The target is a phosphopantetheine-binding protein from Alteromonadaceae, or possibly one domain of it: MERQKTFERLVQALGDAMNLPDVEISENTKLVDDLEADSVDFATILMELEEVFEIEIPDNTGEKISDATLGQITDFILKLKHEA

The starting binder is a nanobody (VHH): QVQLQESGGGLVQAGGSLRLSCAASGSISGYLETGWYRQAPGKEREFVAGIDKFRMIMYADSVKGRFTISRDNDTVYLQMNSLKPEDTAVYYCAATRPVPGSLRDHEYYWGQGTQVTVSS

The site spans the target's helical stretches around Asp16 and from Ser39 to Glu50, along with nearby residues such as Asn19, Ile57 and Gly62. It mixes hydrophobic side chains with acidic ones. All structures and binding outcomes here are predictions, with no experiment behind them.

Numbering is sequential along each chain, rather than by an antibody scheme. Every mutation is made in the template, the best nanobody so far. Initially that is the starting design, which cannot be placed reliably on the target.

Trial 1. What does E33V/F54W/M58P do, with one mutation in CDR1 and two in CDR2?

Result: Predicted binding is essentially unchanged. Neither design settles into a dependable position, so there are no contacts to compare, and the template stays.

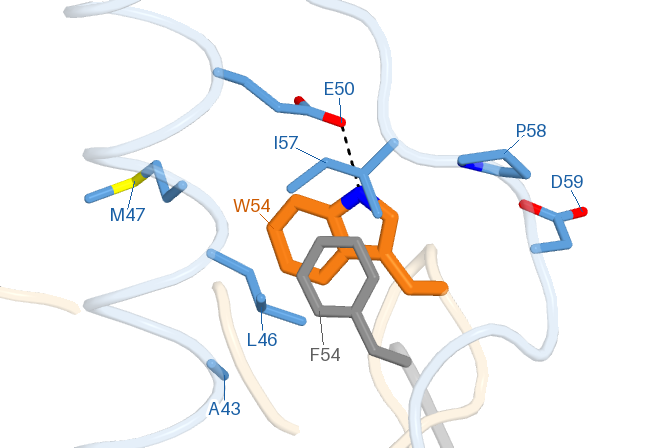
F54W near target Leu46, Met47 and Ile57, with the old side chain gray, the new one orange and target residues blue. The close-ups each come from a single predicted structure, whose polar contacts are dashed; only those that persist from model to model count as bonds in the text.

Trial 2. How does F54Y/M56Y/P98S fare?

Result: It is predicted to boost binding and becomes the template. A defined interface appears. In CDR2, Tyr54 lies against target Ala43, Leu46, Met47 and Ile57, hydrogen-bonds to Glu50 and makes a backbone-to-backbone hydrogen bond with Gly62. Binder Tyr56 meets target Val32, Ser39, Phe42 and Ser66, while Ser98 in CDR3 only grazes target Thr44. Tyrosine plausibly suits these partly oily, partly polar surfaces, though no single mutation can be credited.

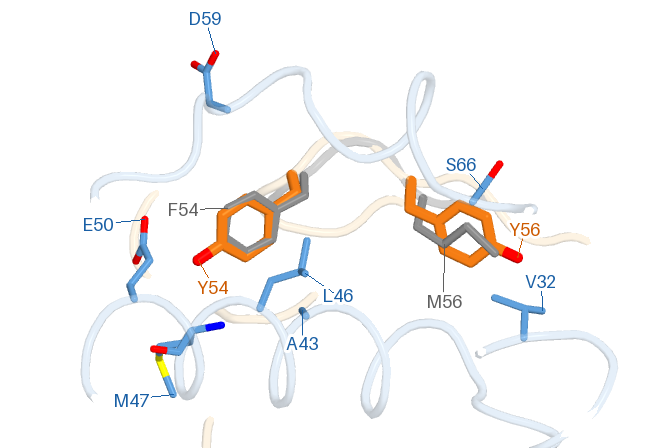
F54Y/M56Y with target Val32, Leu46, Met47, Glu50 and Ser66.

Trial 3. What happens with Y56D alone?

Result: The variant is predicted to bind far more weakly and is discarded. The ring that rested against target Val32 and Phe42 is gone, and the nanobody can no longer be placed with confidence. A short, charged aspartate is probably poor cover for this hydrophobic patch.

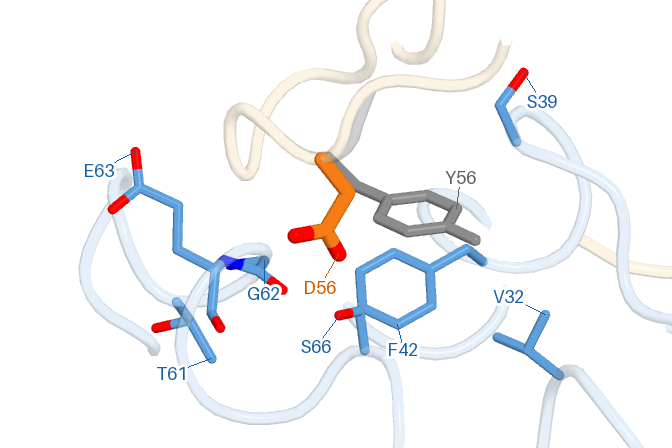
Y56D laid onto the template's pose, near target Val32, Ser39, Phe42 and Ser66.

Trial 4. What follows from L32V/K53L/L103I, one mutation in each CDR?

Result: It underperforms in silico and is dropped. In the template, binder Leu32 touches target Ala43 and Met47, Lys53 brushes those residues and Asp59, and Leu103 sits against target Asp16, Ala17, Thr44 and Glu48. The variant has no dependable placement, so the cause cannot be traced.

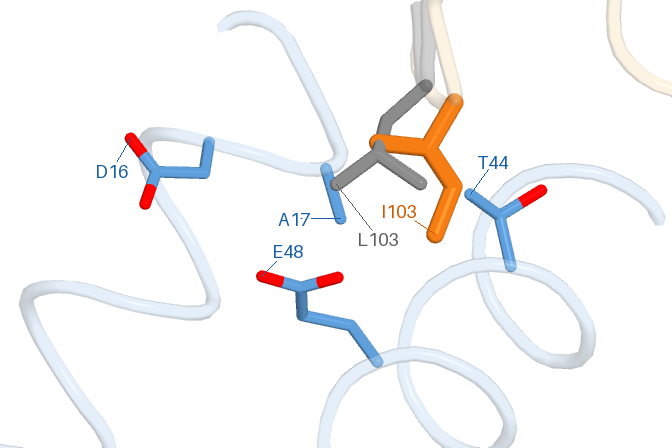
L103I beside target Asp16, Ala17, Thr44 and Glu48.

Trial 5. What is the effect of D52N in CDR2?

Result: This mutation is predicted to boost binding greatly and joins the template. Binder Asp52 simply touched target Ala43; Asn52 keeps that contact, adds Ser39 and hydrogen-bonds to the Ser39 backbone. The amide can donate a hydrogen bond where a carboxylate cannot, and shedding negative charge probably helps on an acidic target. Elsewhere, binder Arg104 gains a bond to the target's Met18 backbone, while binder Glu33 loses contact with target Ser39 and binder His106 loses its bond to target Thr44.

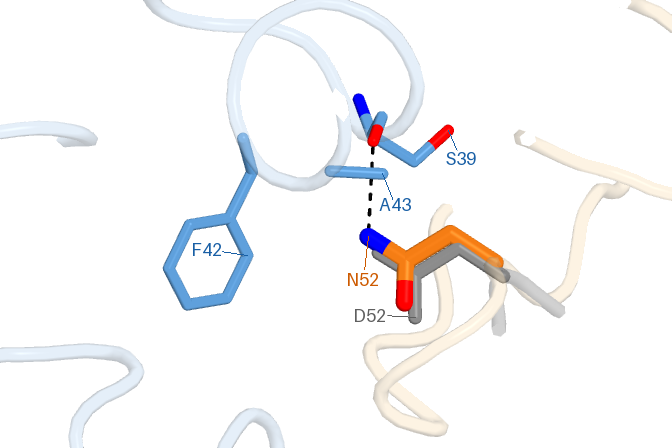
D52N beside target Ser39, Phe42 and Ala43.

Trial 6. How does L32V/R55F/P100R compare?

Result: It is predicted to diminish binding, so the template stands. Binder position 32 moves from target Ala43 to Met47, and position 55 from target Asn60 to Asp59. Position 100 has no lasting contact either way. Trading arginine for phenylalanine beside an aspartate may be unfavorable, but the contacts do not settle the cause.

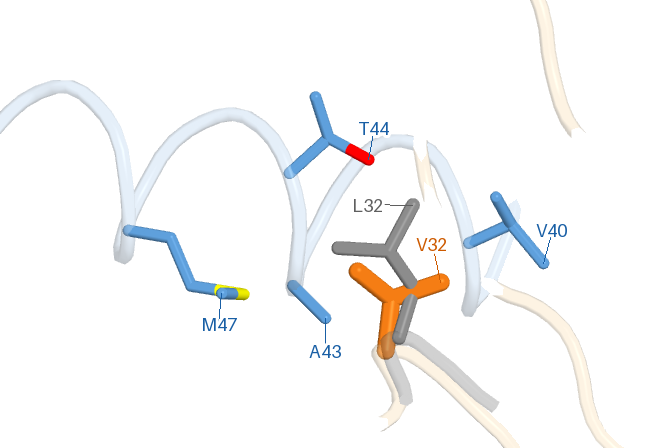
L32V near target Ala43, Thr44 and Met47.

Trial 7. What do the CDR2 mutations N52I/Y54F/M58F do together?

Result: The variant underperforms badly in silico and is discarded, its placement now uncertain. Ile52 lacks the amide that reached the target's Ser39 backbone, and Phe54 lacks the hydroxyl available to target Glu50. Phe58 puts a rigid ring where methionine lay against target Asp38 and Ser39. Any of these could contribute.

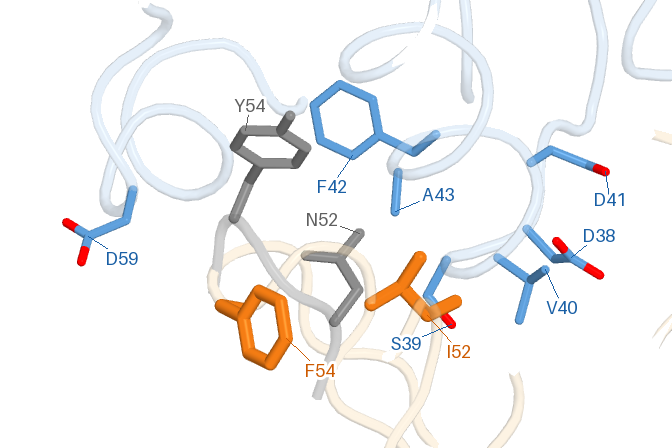
N52I/Y54F laid onto the template's pose, near target Ser39, Phe42, Ala43 and Asp59.

Trial 8. How does L32V/T96I fare?

Result: The pair is predicted to bind more tightly and becomes the template. Binder Val32 again contacts target Met47 instead of Ala43. In CDR3, Ile96 rests on target Val40 as threonine did, but offers a wholly hydrophobic side chain, plausibly a better match. Binder His106 also regains its hydrogen bond to target Thr44. L32V appeared earlier in combinations that underperformed, so its own contribution remains unclear.

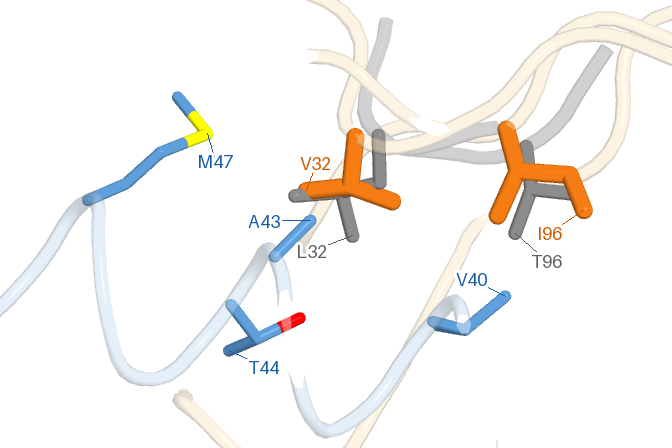
L32V/T96I with target Val40, Ala43, Thr44 and Met47.

Trial 9. What happens with K53R/Y56E/L103D?

Result: It is predicted to bind more weakly and is not kept. Binder Arg53 touches target Met47 just as lysine did. Glu56 retains target Phe42 but loses the tyrosine's contacts with Ser39, Gly62 and Ser66. Binder Asp103 keeps target Ala17 and Thr44, but lies near the like charge of Glu48. Lost packing and repulsion are both likely costs.

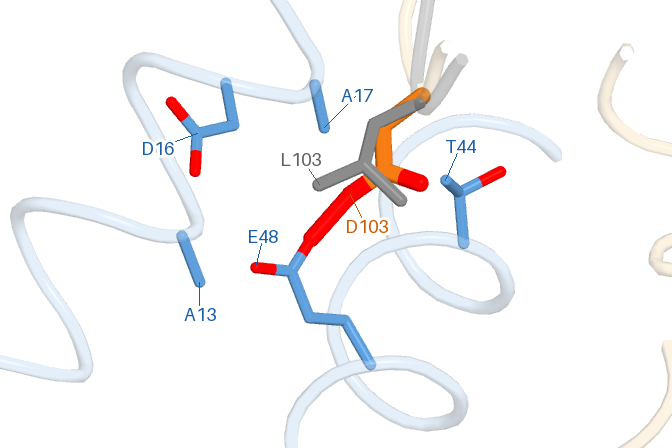
L103D among target Asp16, Ala17, Thr44 and Glu48.

Trial 10. What comes of Y54N/L103F/R104Y?

Result: These mutations are predicted to diminish binding sharply and are dropped. No reliable arrangement remains. Asn54 removes the ring from target Leu46, Met47 and Ile57, and Phe103 adds bulk where leucine fitted. Tyr104 replaces an arginine that touched target Ala17 and hydrogen-bonded to Asn19 and the backbone of Gly15, Asp16 and Met18. Tyrosine is unlikely to reproduce that network, though the effects cannot be separated.

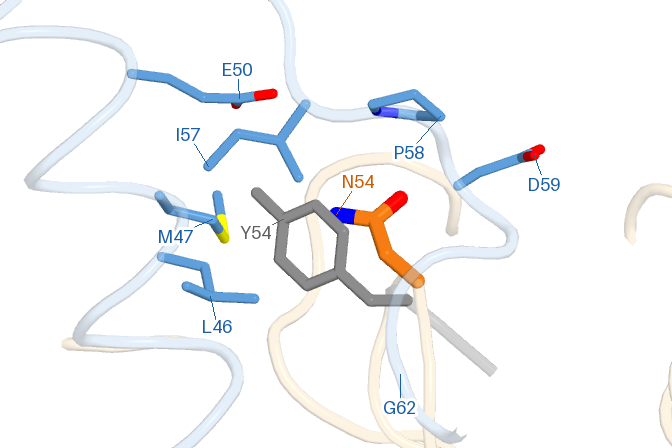
Y54N laid onto the template's pose, near target Leu46, Met47, Glu50 and Ile57.

Trial 11. How does Y54F/Y56G/S98A perform?

Result: It underperforms by a wide margin in silico, and the template stays. The nanobody's position again becomes uncertain. Position 54 loses its hydroxyl, and position 56 loses the entire side chain that covered target Phe42. These seem likelier causes than the loss of binder Ser98, which only skimmed target Thr44.

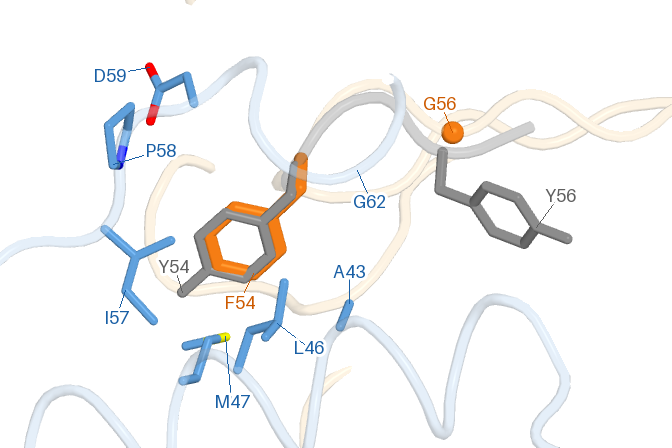
Y54F/Y56G near target Leu46, Met47, Ile57 and Gly62.

Trial 12. What does S98T do by itself?

Result: Predicted binding stays about level, and the template keeps serine. With its extra methyl group, binder Thr98 makes fuller contact with target Thr44, but this apparently adds little to the interface.

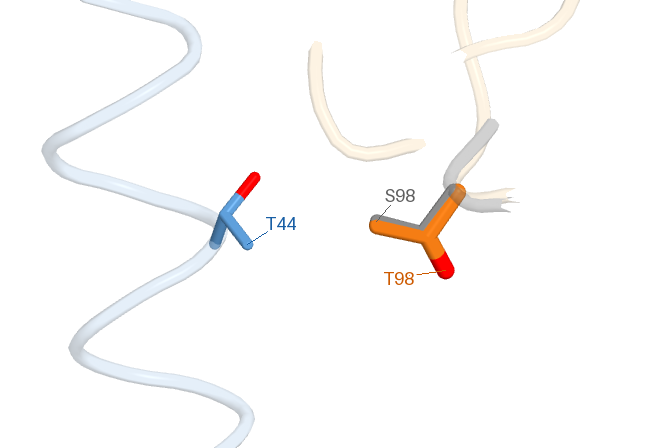
S98T beside target Thr44.

Trial 13. What is the effect of N52T/Y54F?

Result: The variant is predicted to bind much more weakly and is set aside. Though conservative, the mutations leave no trustworthy placement. Threonine may be too short to bond to the target's Ser39 backbone, and phenylalanine has no hydroxyl for target Glu50. Every trial containing Y54F has fared poorly, which suggests the hydroxyl matters, but other mutations accompanied it each time.

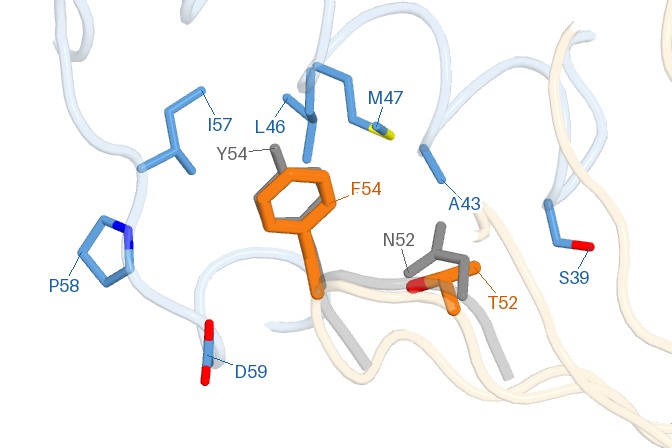
N52T/Y54F with target Ser39, Ala43, Leu46, Met47 and Ile57.

Trial 14. What happens with Y54R alone?

Result: It is predicted to diminish binding severely and is discarded. Arginine could in principle pair with target Glu50, yet the complex loses its defined arrangement. Binder Tyr54 combined hydrophobic contact at target Leu46, Met47 and Ile57 with hydrogen bonds to Glu50 and the Met47 and Gly62 backbone. A flexible, charged side chain probably cannot fill that role.

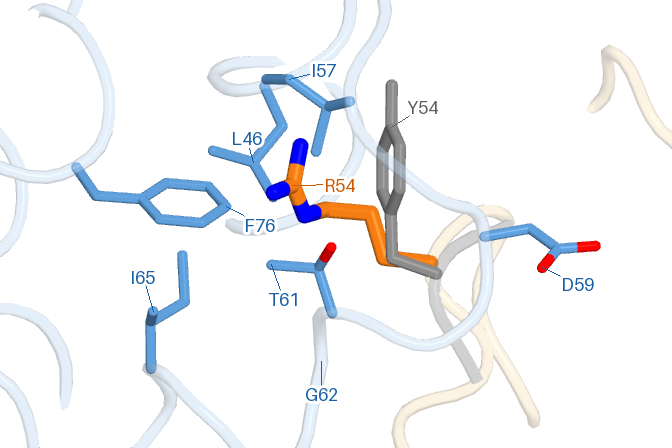
Y54R laid onto the template's pose, near target Leu46, Ile57, Gly62 and Phe76.

Trial 15. How does the CDR3 pair I96A/L103I fare?

Result: It underperforms heavily in silico and is not adopted. Binder Ala96 no longer holds contact with target Val40. Ile103 keeps target Asp16, Ala17 and Glu48 but loses Thr44, and binder Met58 comes away from target Ser39. Both mutations thin the packing along one target helix, suggesting that size and branching matter as well as hydrophobicity.

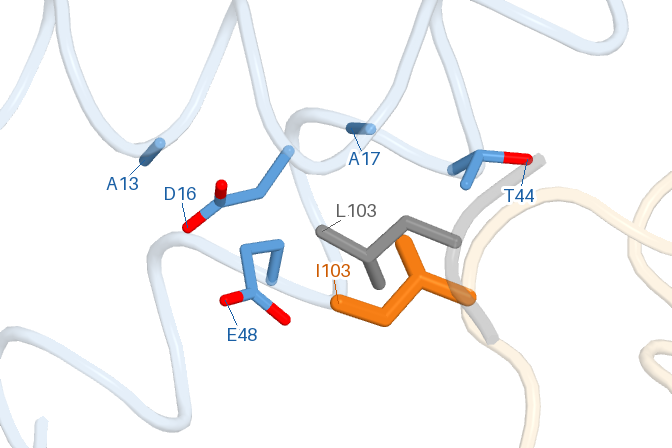
L103I with target Asp16, Ala17, Thr44 and Glu48.

Trial 16. What does V32L/Y56F/S98N do?

Result: It is predicted to bind more weakly, leaving the template in place. Binder Leu32 reaches target Ala43 as well as Met47. Phe56 keeps target Ser39, Phe42 and Ser66, exchanging Gly62 for target Val32. Binder Asn98 still only brushes target Thr44, and His106 loses its hydrogen bond there. That lost bond may matter, but the contacts offer no clear explanation.

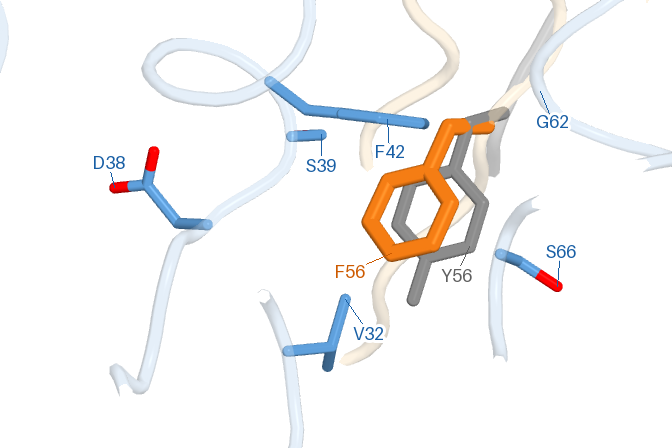
Y56F among target Val32, Ser39, Phe42, Gly62 and Ser66.

Trial 17. What follows from K53L/Y56R?

Result: The pair is predicted to diminish binding greatly and is dropped. Binder Leu53 preserves the contact with target Met47, and binder Val32 gains one with target Ala43. Arg56 touches target Val32 and Phe42 but gives up Ser39, Gly62 and Ser66. Together with Y56D and Y56E, this suggests that the patch prefers a ring to either charge, though K53L may also contribute.

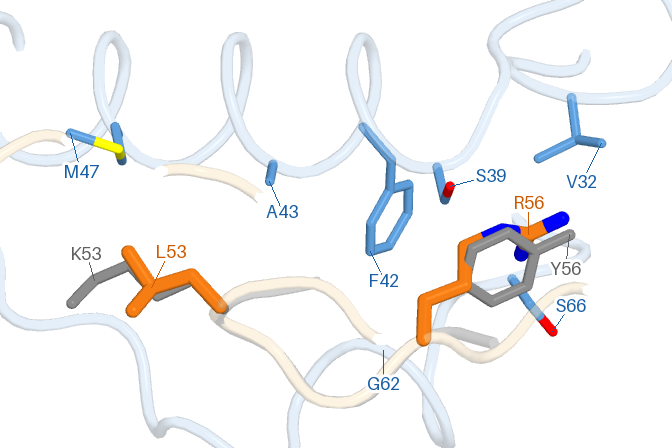
K53L/Y56R with target Val32, Phe42, Met47 and Ser66.

Trial 18. How does G30A/M58S/H106V perform?

Result: It underperforms in silico and is not kept. Binder position 30 only grazes target Met47, before and after. Ser58 loses methionine's contact with target Asp38 and scarcely reaches Ser39. Binder Val106 makes only slight contact with target Val40 and lacks histidine's hydrogen bond to Thr44. The shorter side chains at 58 and 106 probably leave the interface less well supported.

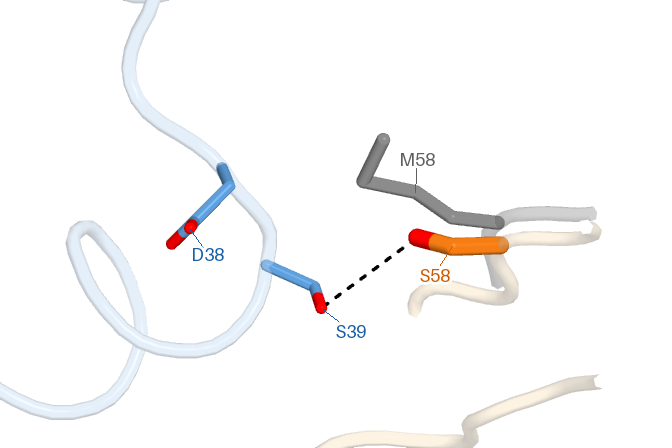
M58S beside target Asp38 and Ser39.

The best design overall is the template from trial 8, carrying L32V/D52N/F54Y/M56Y/T96I/P98S. It far outperforms the starting nanobody in silico, although confidence in its predicted interface is only moderate.

Its sequence is: QVQLQESGGGLVQAGGSLRLSCAASGSISGYVETGWYRQAPGKEREFVAGINKYRYIMYADSVKGRFTISRDNDTVYLQMNSLKPEDTAVYYCAAIRSVPGSLRDHEYYWGQGTQVTVSS

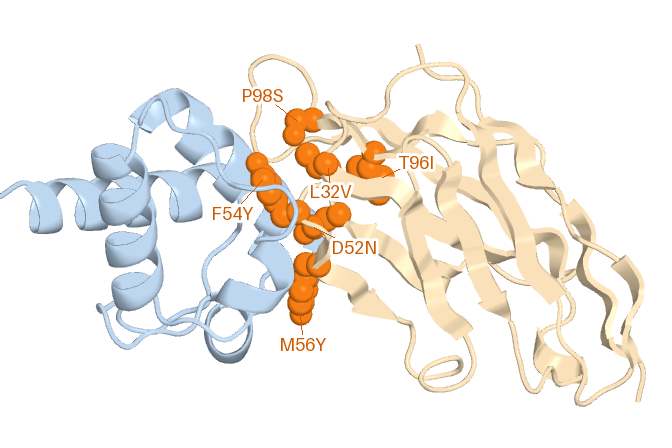
The final complex, with the target pale blue, the binder pale orange and side chains that differ from the start as orange spheres.

For this target, the predictions favor an interface anchored by CDR2, where single mutations give the clearest evidence. Binder position 54 wants tyrosine, with a ring for target Leu46, Met47 and Ile57 and a hydroxyl for Glu50. Position 56 favors another tyrosine, covering target Phe42 and its neighbors. Position 52 favors asparagine, a neutral hydrogen-bond donor for the target's Ser39 backbone.

Support for the other positions comes from contacts and combined mutations, so it is less certain. The models favor binder Ile96 against target Val40, Leu103 between target Ala17 and Thr44, Arg104 bonding to the target backbone around Asp16, and His106 bonding to target Thr44. Binder Met58 covers target Asp38 and Ser39, while Val32 and Lys53 flank target Met47. Position 98 accepts serine or threonine about equally.

The predictions argue against charged replacements for either tyrosine, acidic residues at binder positions 52 and 103, and smaller side chains at 58, 96 and 106.